# Fitting a minibinder to a death domain

The surface we will look at combined a patch of helical leucines with a rim of charged side chains and exposed backbone. It belonged to the death domain of chicken tumor necrosis factor receptor superfamily member 16, and a 76-residue minibinder covered it, mainly with helices 1 and 3.

Target sequence: QEEVEKLLSSSAEETWRQLAGELGYKEDLIDCFTREESPARALLADWSAKETATLDALLVALRKIQRGDIAESLYSES

Starting binder: SAIRDFLIEQFELKAEKVLGAARSPRLARQLRRLIRIARRLKSDRGMSSKEKREIFFAADRELTRVARQVKRVNNN

Predicted structure:
């Protein structure tokens, strides 16, 4: 029986993995990020340094993985 | 938001790195202006979220353009 706990506990982690895939990262590099204290921050820091990394591209990627809600957090101070 | 603040910090770091590689005084001035924008986005409590978004996205597009120019000049 699947636990709601698995869905809740992995939600943020699944999001950063999906984002990494959408941004073109391969599984071996994605696995390296799992060793970081904050994999999502490590991913975003690595990606942000790339010449092709724009905020517009990040928003597109977030929408493609059905996380437009996170894209909207870039607009909100609350 | 925490993610926006983190991305502004990454933007500033990228602009500083590009500034270190810039050989053109004109491009260096543009990069220093972008760094000042990043610092204002981090510190200005009176700026609305809409203002921050508009300024940040415009600055990000400008940094992309300027970074390409720096690379172009350096490659001849």
């Amino acid at each position: 029986q699947e636990e709601v706990e698995k869905l809740l506990s992995s939600s943020a982690e699944e999001t950063w993995r999906q984002l990494a895939g959408e941004l073109g990262y391969k599984e071996d590099l994605i696995d390296c990020f799992t060793r970081e204290e904050s994999p999502a921050r490590a991913l975003l820091a690595d990606w942000s340094a790339k010449e092709t990394a724009t905020l517009d591209a990040l928003l597109v990627a977030l929408r493609k993985i059905q996380r437009g809600d996170i894209a909207e957090s870039l607009y909100s101070e609350s | 938001s925490a993610i926006r603040d983190f991305l502004i910090e990454q933007f500033e770091l990228k602009a500083e790195k590009v500034l270190g590689a810039a050989r053109s005084p004109r491009l260096a001035r543009q990069l220093r202006r972008l760094i000042r924008i990043a610092r204002r986005l981090k510190s200005d409590r009176g700026m609305s979220s809409k203002e921050k978004r508009e300024i940040f996205f415009a600055a990000d597009r400008e940094l992309t353009r300027v970074a390409r120019q720096v690379k172009r000049v350096n490659n001849n």

All the structures were modelled, and every effect on binding came from a computed interface score rather than an experiment. Each mutant was built on, and compared with, the baseline, meaning the best design up to that point. Residues belong to the binder unless marked as the target's.

## Around target L55 and L74

We began in helix 3 with F to Q at position 57, where phenylalanine rested against target L55 and L59. The mutant ranked far worse and was dropped. It could not be placed reliably on the target; a polar amide probably suited those leucines poorly.

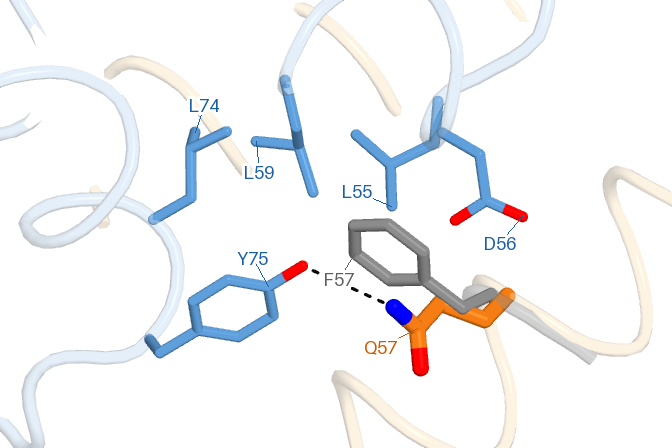
F to Q at position 57 near target L55 and L59, with the old side chain gray, the new one orange and target residues blue. Here and below, any dashes link polar atoms that lie close in one sampled model; the text goes by what most predictions agree on, which may be fewer bonds.

Next came R to L at position 4 with R to V at position 53. R4, in helix 1, touched target L74, hydrogen-bonded to its backbone and formed a salt bridge with target E77, while R53, in helix 3, lay against target Y75. The pair was predicted to diminish binding and was set aside. V53 reached target L74 and Y75, but L4 only grazed target L74. Losing the polar contacts of R4 may have contributed.

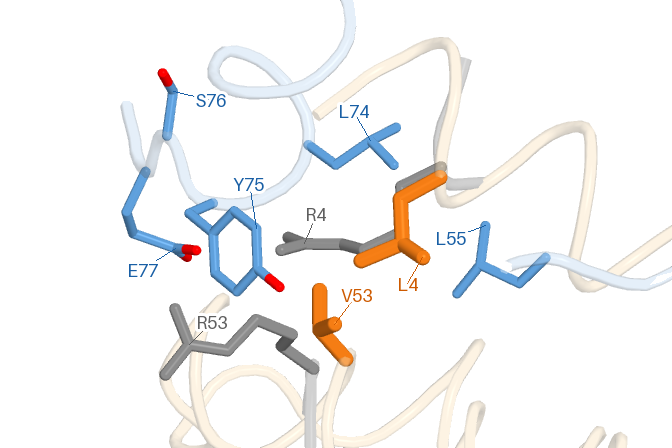
R to L at position 4 and R to V at position 53, with target L74, Y75 and E77.

Another mutant carried F to L at position 57, again replacing the ring beside target L55 and L59. It was far inferior by the score, so the baseline stood. Leucine retained target L55 but lost target L59, and helix 1 gave up hydrogen bonds to target S73 and L74. In this background, the smaller side chain may have changed how the binder sat.

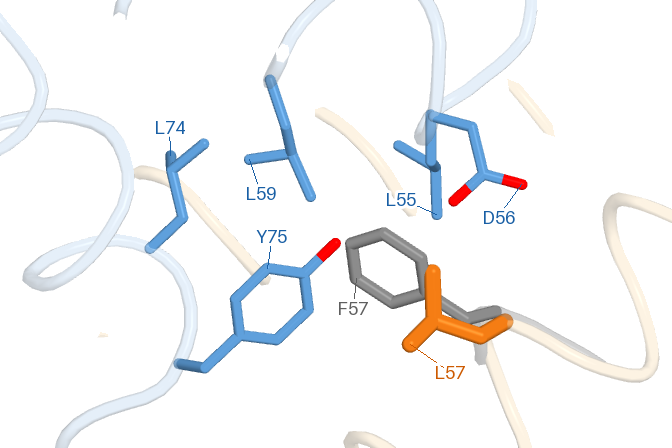
F to L at position 57, with target L55 and L59.

In helix 1 we had I to L at position 3, where isoleucine contacted target L44 and L74. This substitution was expected to enhance affinity, and the mutant became the baseline. L3 met target L7 and L74, while the binder's own L7 gained target L55. Moving the side chain's branch outward probably fitted this nonpolar surface better.

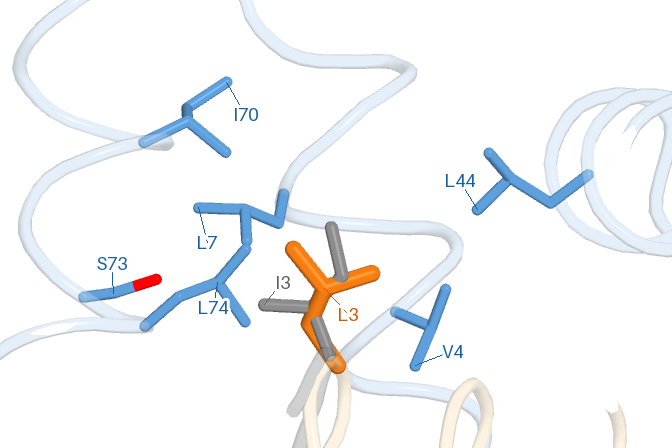
I to L at position 3, with target L7, L44 and L74.

Nearby, A to I at position 2 accompanied L to T at position 7. A2 touched target E3, and binder L7 leaned on target L55 and L58. The combination was expected to hurt badly and was discarded. No dependable bound arrangement emerged. A short, polar threonine might have left the leucines poorly covered, although extra bulk at position 2 could also have mattered.

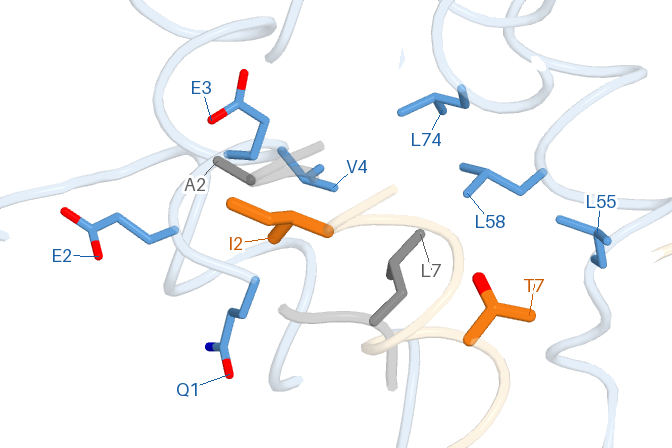
A to I at position 2 and L to T at position 7, with target E3, L55 and L58.

Along helix 3, R to M at position 53 came with K to R at position 71. R53 contacted target Y75, and K71 formed a salt bridge with target E51. This mutant ranked better, and both substitutions were carried forward. M53 spanned target L74 and Y75, while R71 preserved the bridge. Flexible, nonpolar methionine plausibly suited its neighbors, but neither change was tested alone.

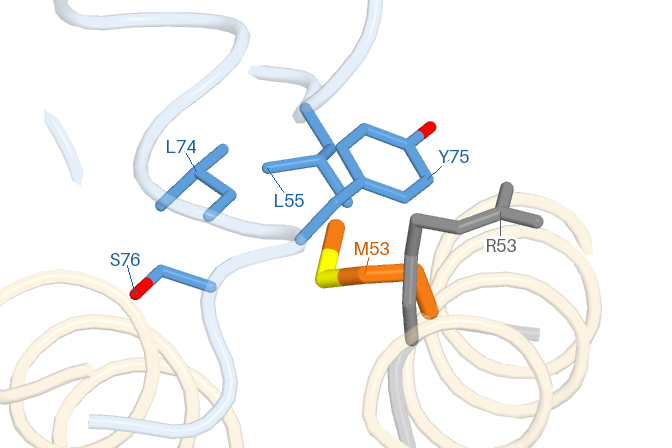
R to M at position 53, with target L74 and Y75.

Then came S to A at position 48 and F to L at position 56. S48, in a loop, brushed target E77, and F56 sat against target L55. Predicted binding was essentially unchanged, and the baseline stayed. Both replacements kept those contacts, suggesting that covering target L55 did not require a ring here.

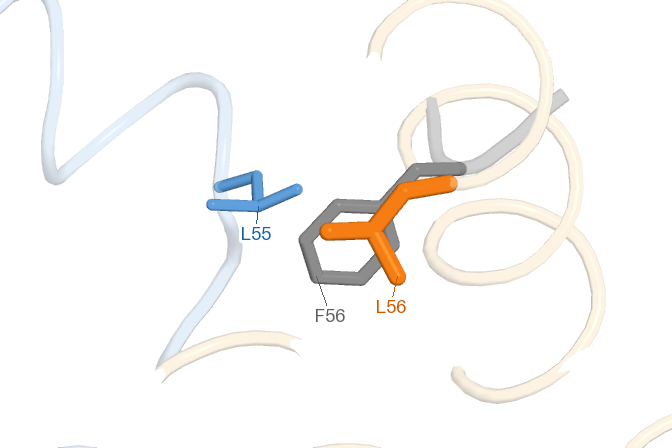
F to L at position 56, with target L55.

## Along the face of helix 1

One mutant joined L to I at position 7 with Q to L at position 10. Binder L7 touched target L58 and L74, while Q10 lay over target A45 and S48. It ranked about level and was not adopted. I7 lost target L58 as L10 added target L44, so a loss and a gain may have cancelled.

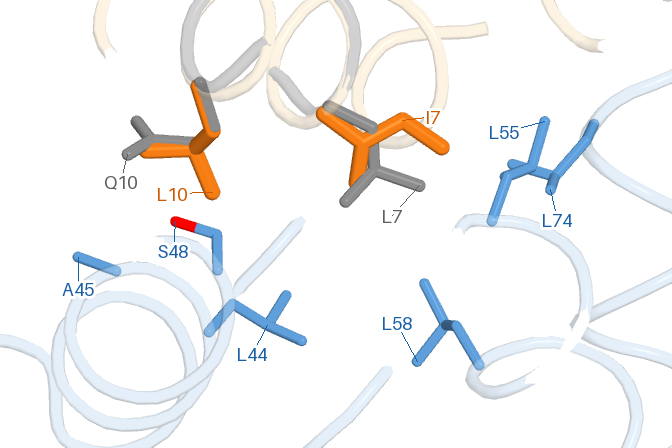
L to I at position 7 and Q to L at position 10, with target L44, A45, S48, L58 and L74.

Farther along was K to R at position 17, where lysine had no consistent partner. This was expected neither to help nor to hurt, and lysine remained. Arginine merely skimmed target A49, probably too peripheral a contact to matter.

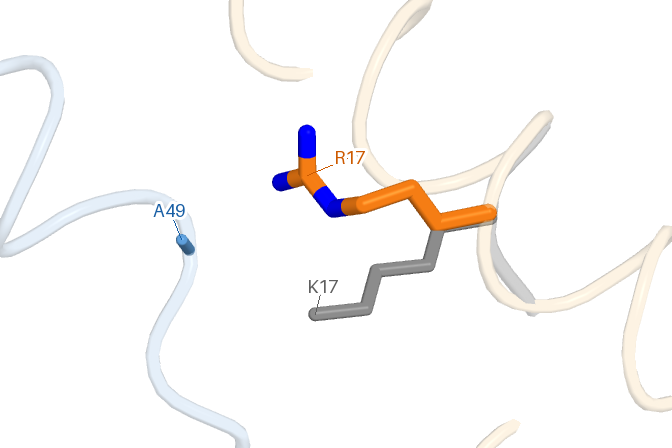
K to R at position 17, with target A49.

R to L at position 4 returned alongside K to T at position 14. Both original residues hydrogen-bonded to backbone, R4 at target L74 and S76, and K14 at target S48, K50 and A53. The pair was predicted to diminish binding sharply and was rejected. Its placement was uncertain, but removing long, positively charged donors likely cost those bonds.

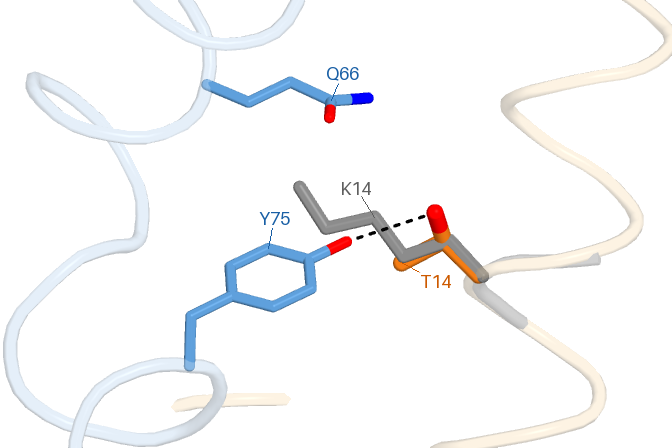
K to T at position 14, with the old binder laid onto the new pose and target Q66 and Y75 drawn.

## Helix 3 and the edges of the site

We turned to D to T at position 60 with T to L at position 64. D60 touched target L55 and hydrogen-bonded to its backbone, while T64 hardly reached target T54. The mutant ranked slightly worse, leaving the baseline in place. T60 kept the hydrogen bond but shifted its packing to target T54, and L64 met target E51 and T54. These contacts did not clearly explain the small decline.

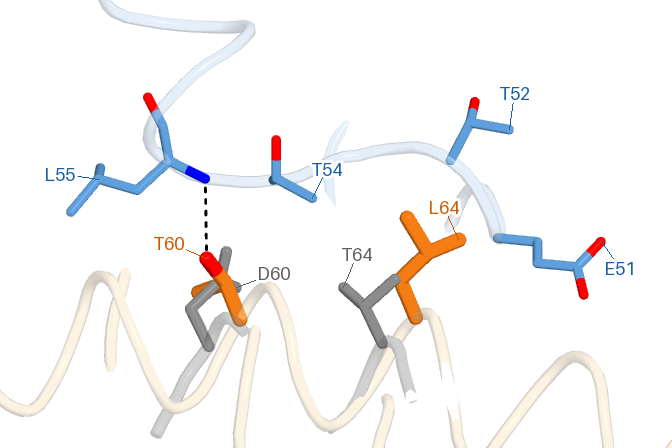
D to T at position 60 and T to L at position 64, with target E51, T54 and L55.

The next mutant combined S to K at position 49, E to T at position 51 and F to L at position 56. S49 nestled against target Y75 and E77, hydrogen-bonding to target S76 and E77. Binder E51 had no stable contact, and F56 covered target L55. By the score this set was inferior, and it was dropped. T51 stayed unengaged and L56 kept its partner, but K49 lost target Y75 and some of serine's hydrogen bonding, a possible cause.

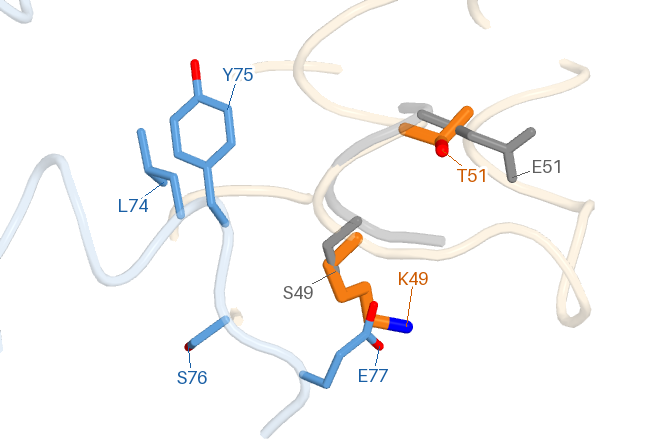
S to K at position 49 and E to T at position 51, with target Y75, S76 and E77.

Another set comprised S to G at position 49, K to R at position 50 and F to L at position 57. S49 held the contacts just described, K50 grazed target Y75, and F57 met target L55, D56 and L59. Together the substitutions were predicted to boost binding, and all entered the baseline. G49 made only light contact, and L57 kept just target L55. However, R50 lay against target Y75 with a hydrogen bond between their backbones, and R4 gained bonds to the backbone of target E77 and S78. A closer fit to the target's tail may have offset the smaller leucine, which had ranked far worse alone in the starting design.

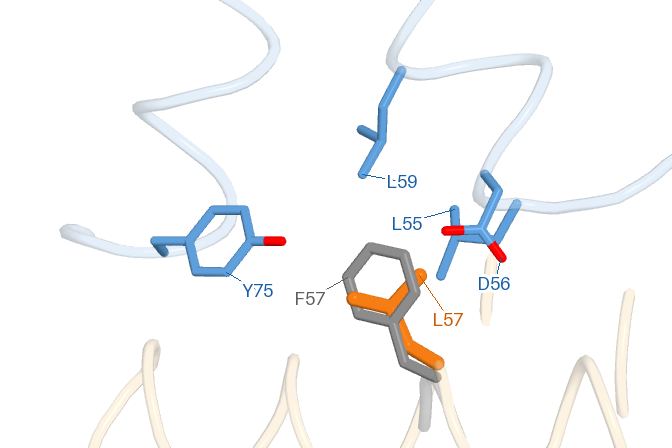
F to L at position 57, with target L55, D56, L59 and Y75.

T to H at position 64 replaced the threonine that brushed target T54. The ranking hardly moved, so threonine stayed. Histidine settled against target T54 and hydrogen-bonded to the backbone of target A53, perhaps gaining little over the water it displaced.

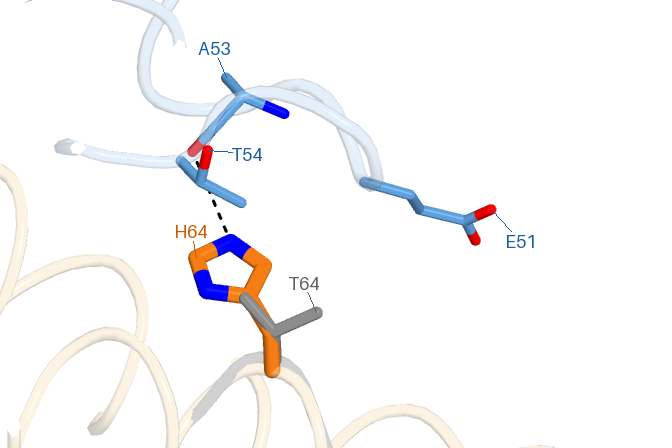
T to H at position 64, with target A53 and T54.

F to W at position 6 was paired with G to Y at position 49. F6, in helix 1, rested on target R41 and L44, while G49 lightly touched target L74, Y75 and E77. The pair was expected to reduce affinity and was not kept. W6 contacted target V4, L44 and A45, and Y49 spread along target Y75 through S78. Meanwhile, S1 and R4 lost their hydrogen bonds to target S78, suggesting that added bulk disturbed the tail.

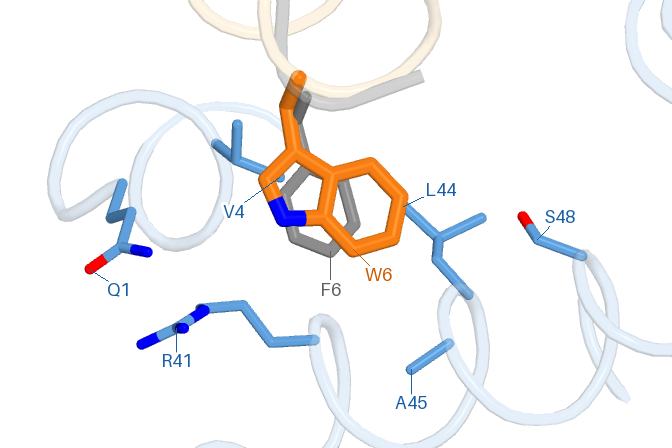
F to W at position 6, with target V4, R41, L44 and A45.

## The whole interface

The best design ranked far better than the start. It carried I to L at position 3, S to G at 49, K to R at 50, R to M at 53, F to L at 57 and K to R at 71.

Final binder: SALRDFLIEQFELKAEKVLGAARSPRLARQLRRLIRIARRLKSDRGMSGREKMEIFLAADRELTRVARQVRRVNNN

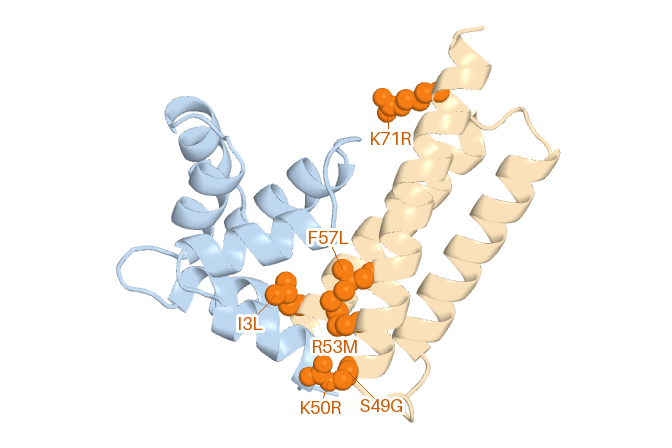
The final complex, with the target pale blue, the binder pale orange and side chains that differ from the start as orange spheres.

So what did this target want? The predictions favored a nonpolar center, with L3, F6 and L7 covering target L7, L44, L58 and L74, and with M53, F56 and L57 gathered around target L55. At the rim they favored long, positive donors at positions 4 and 14 facing target backbone, and D60 accepting a backbone hydrogen bond. R61 and R71 paired with target D56 and E51, while a small residue at 49 accompanied R50 beside the tail.

The predictions argued against glutamine at 57, and accepted leucine there only alongside other changes. Less certainly, because the substitutions came in groups, they disfavored threonine at 7, bulky residues at 49 and removal of the donors at 4 and 14. Extra contacts from positions 17 and 64 brought no expected gain in affinity.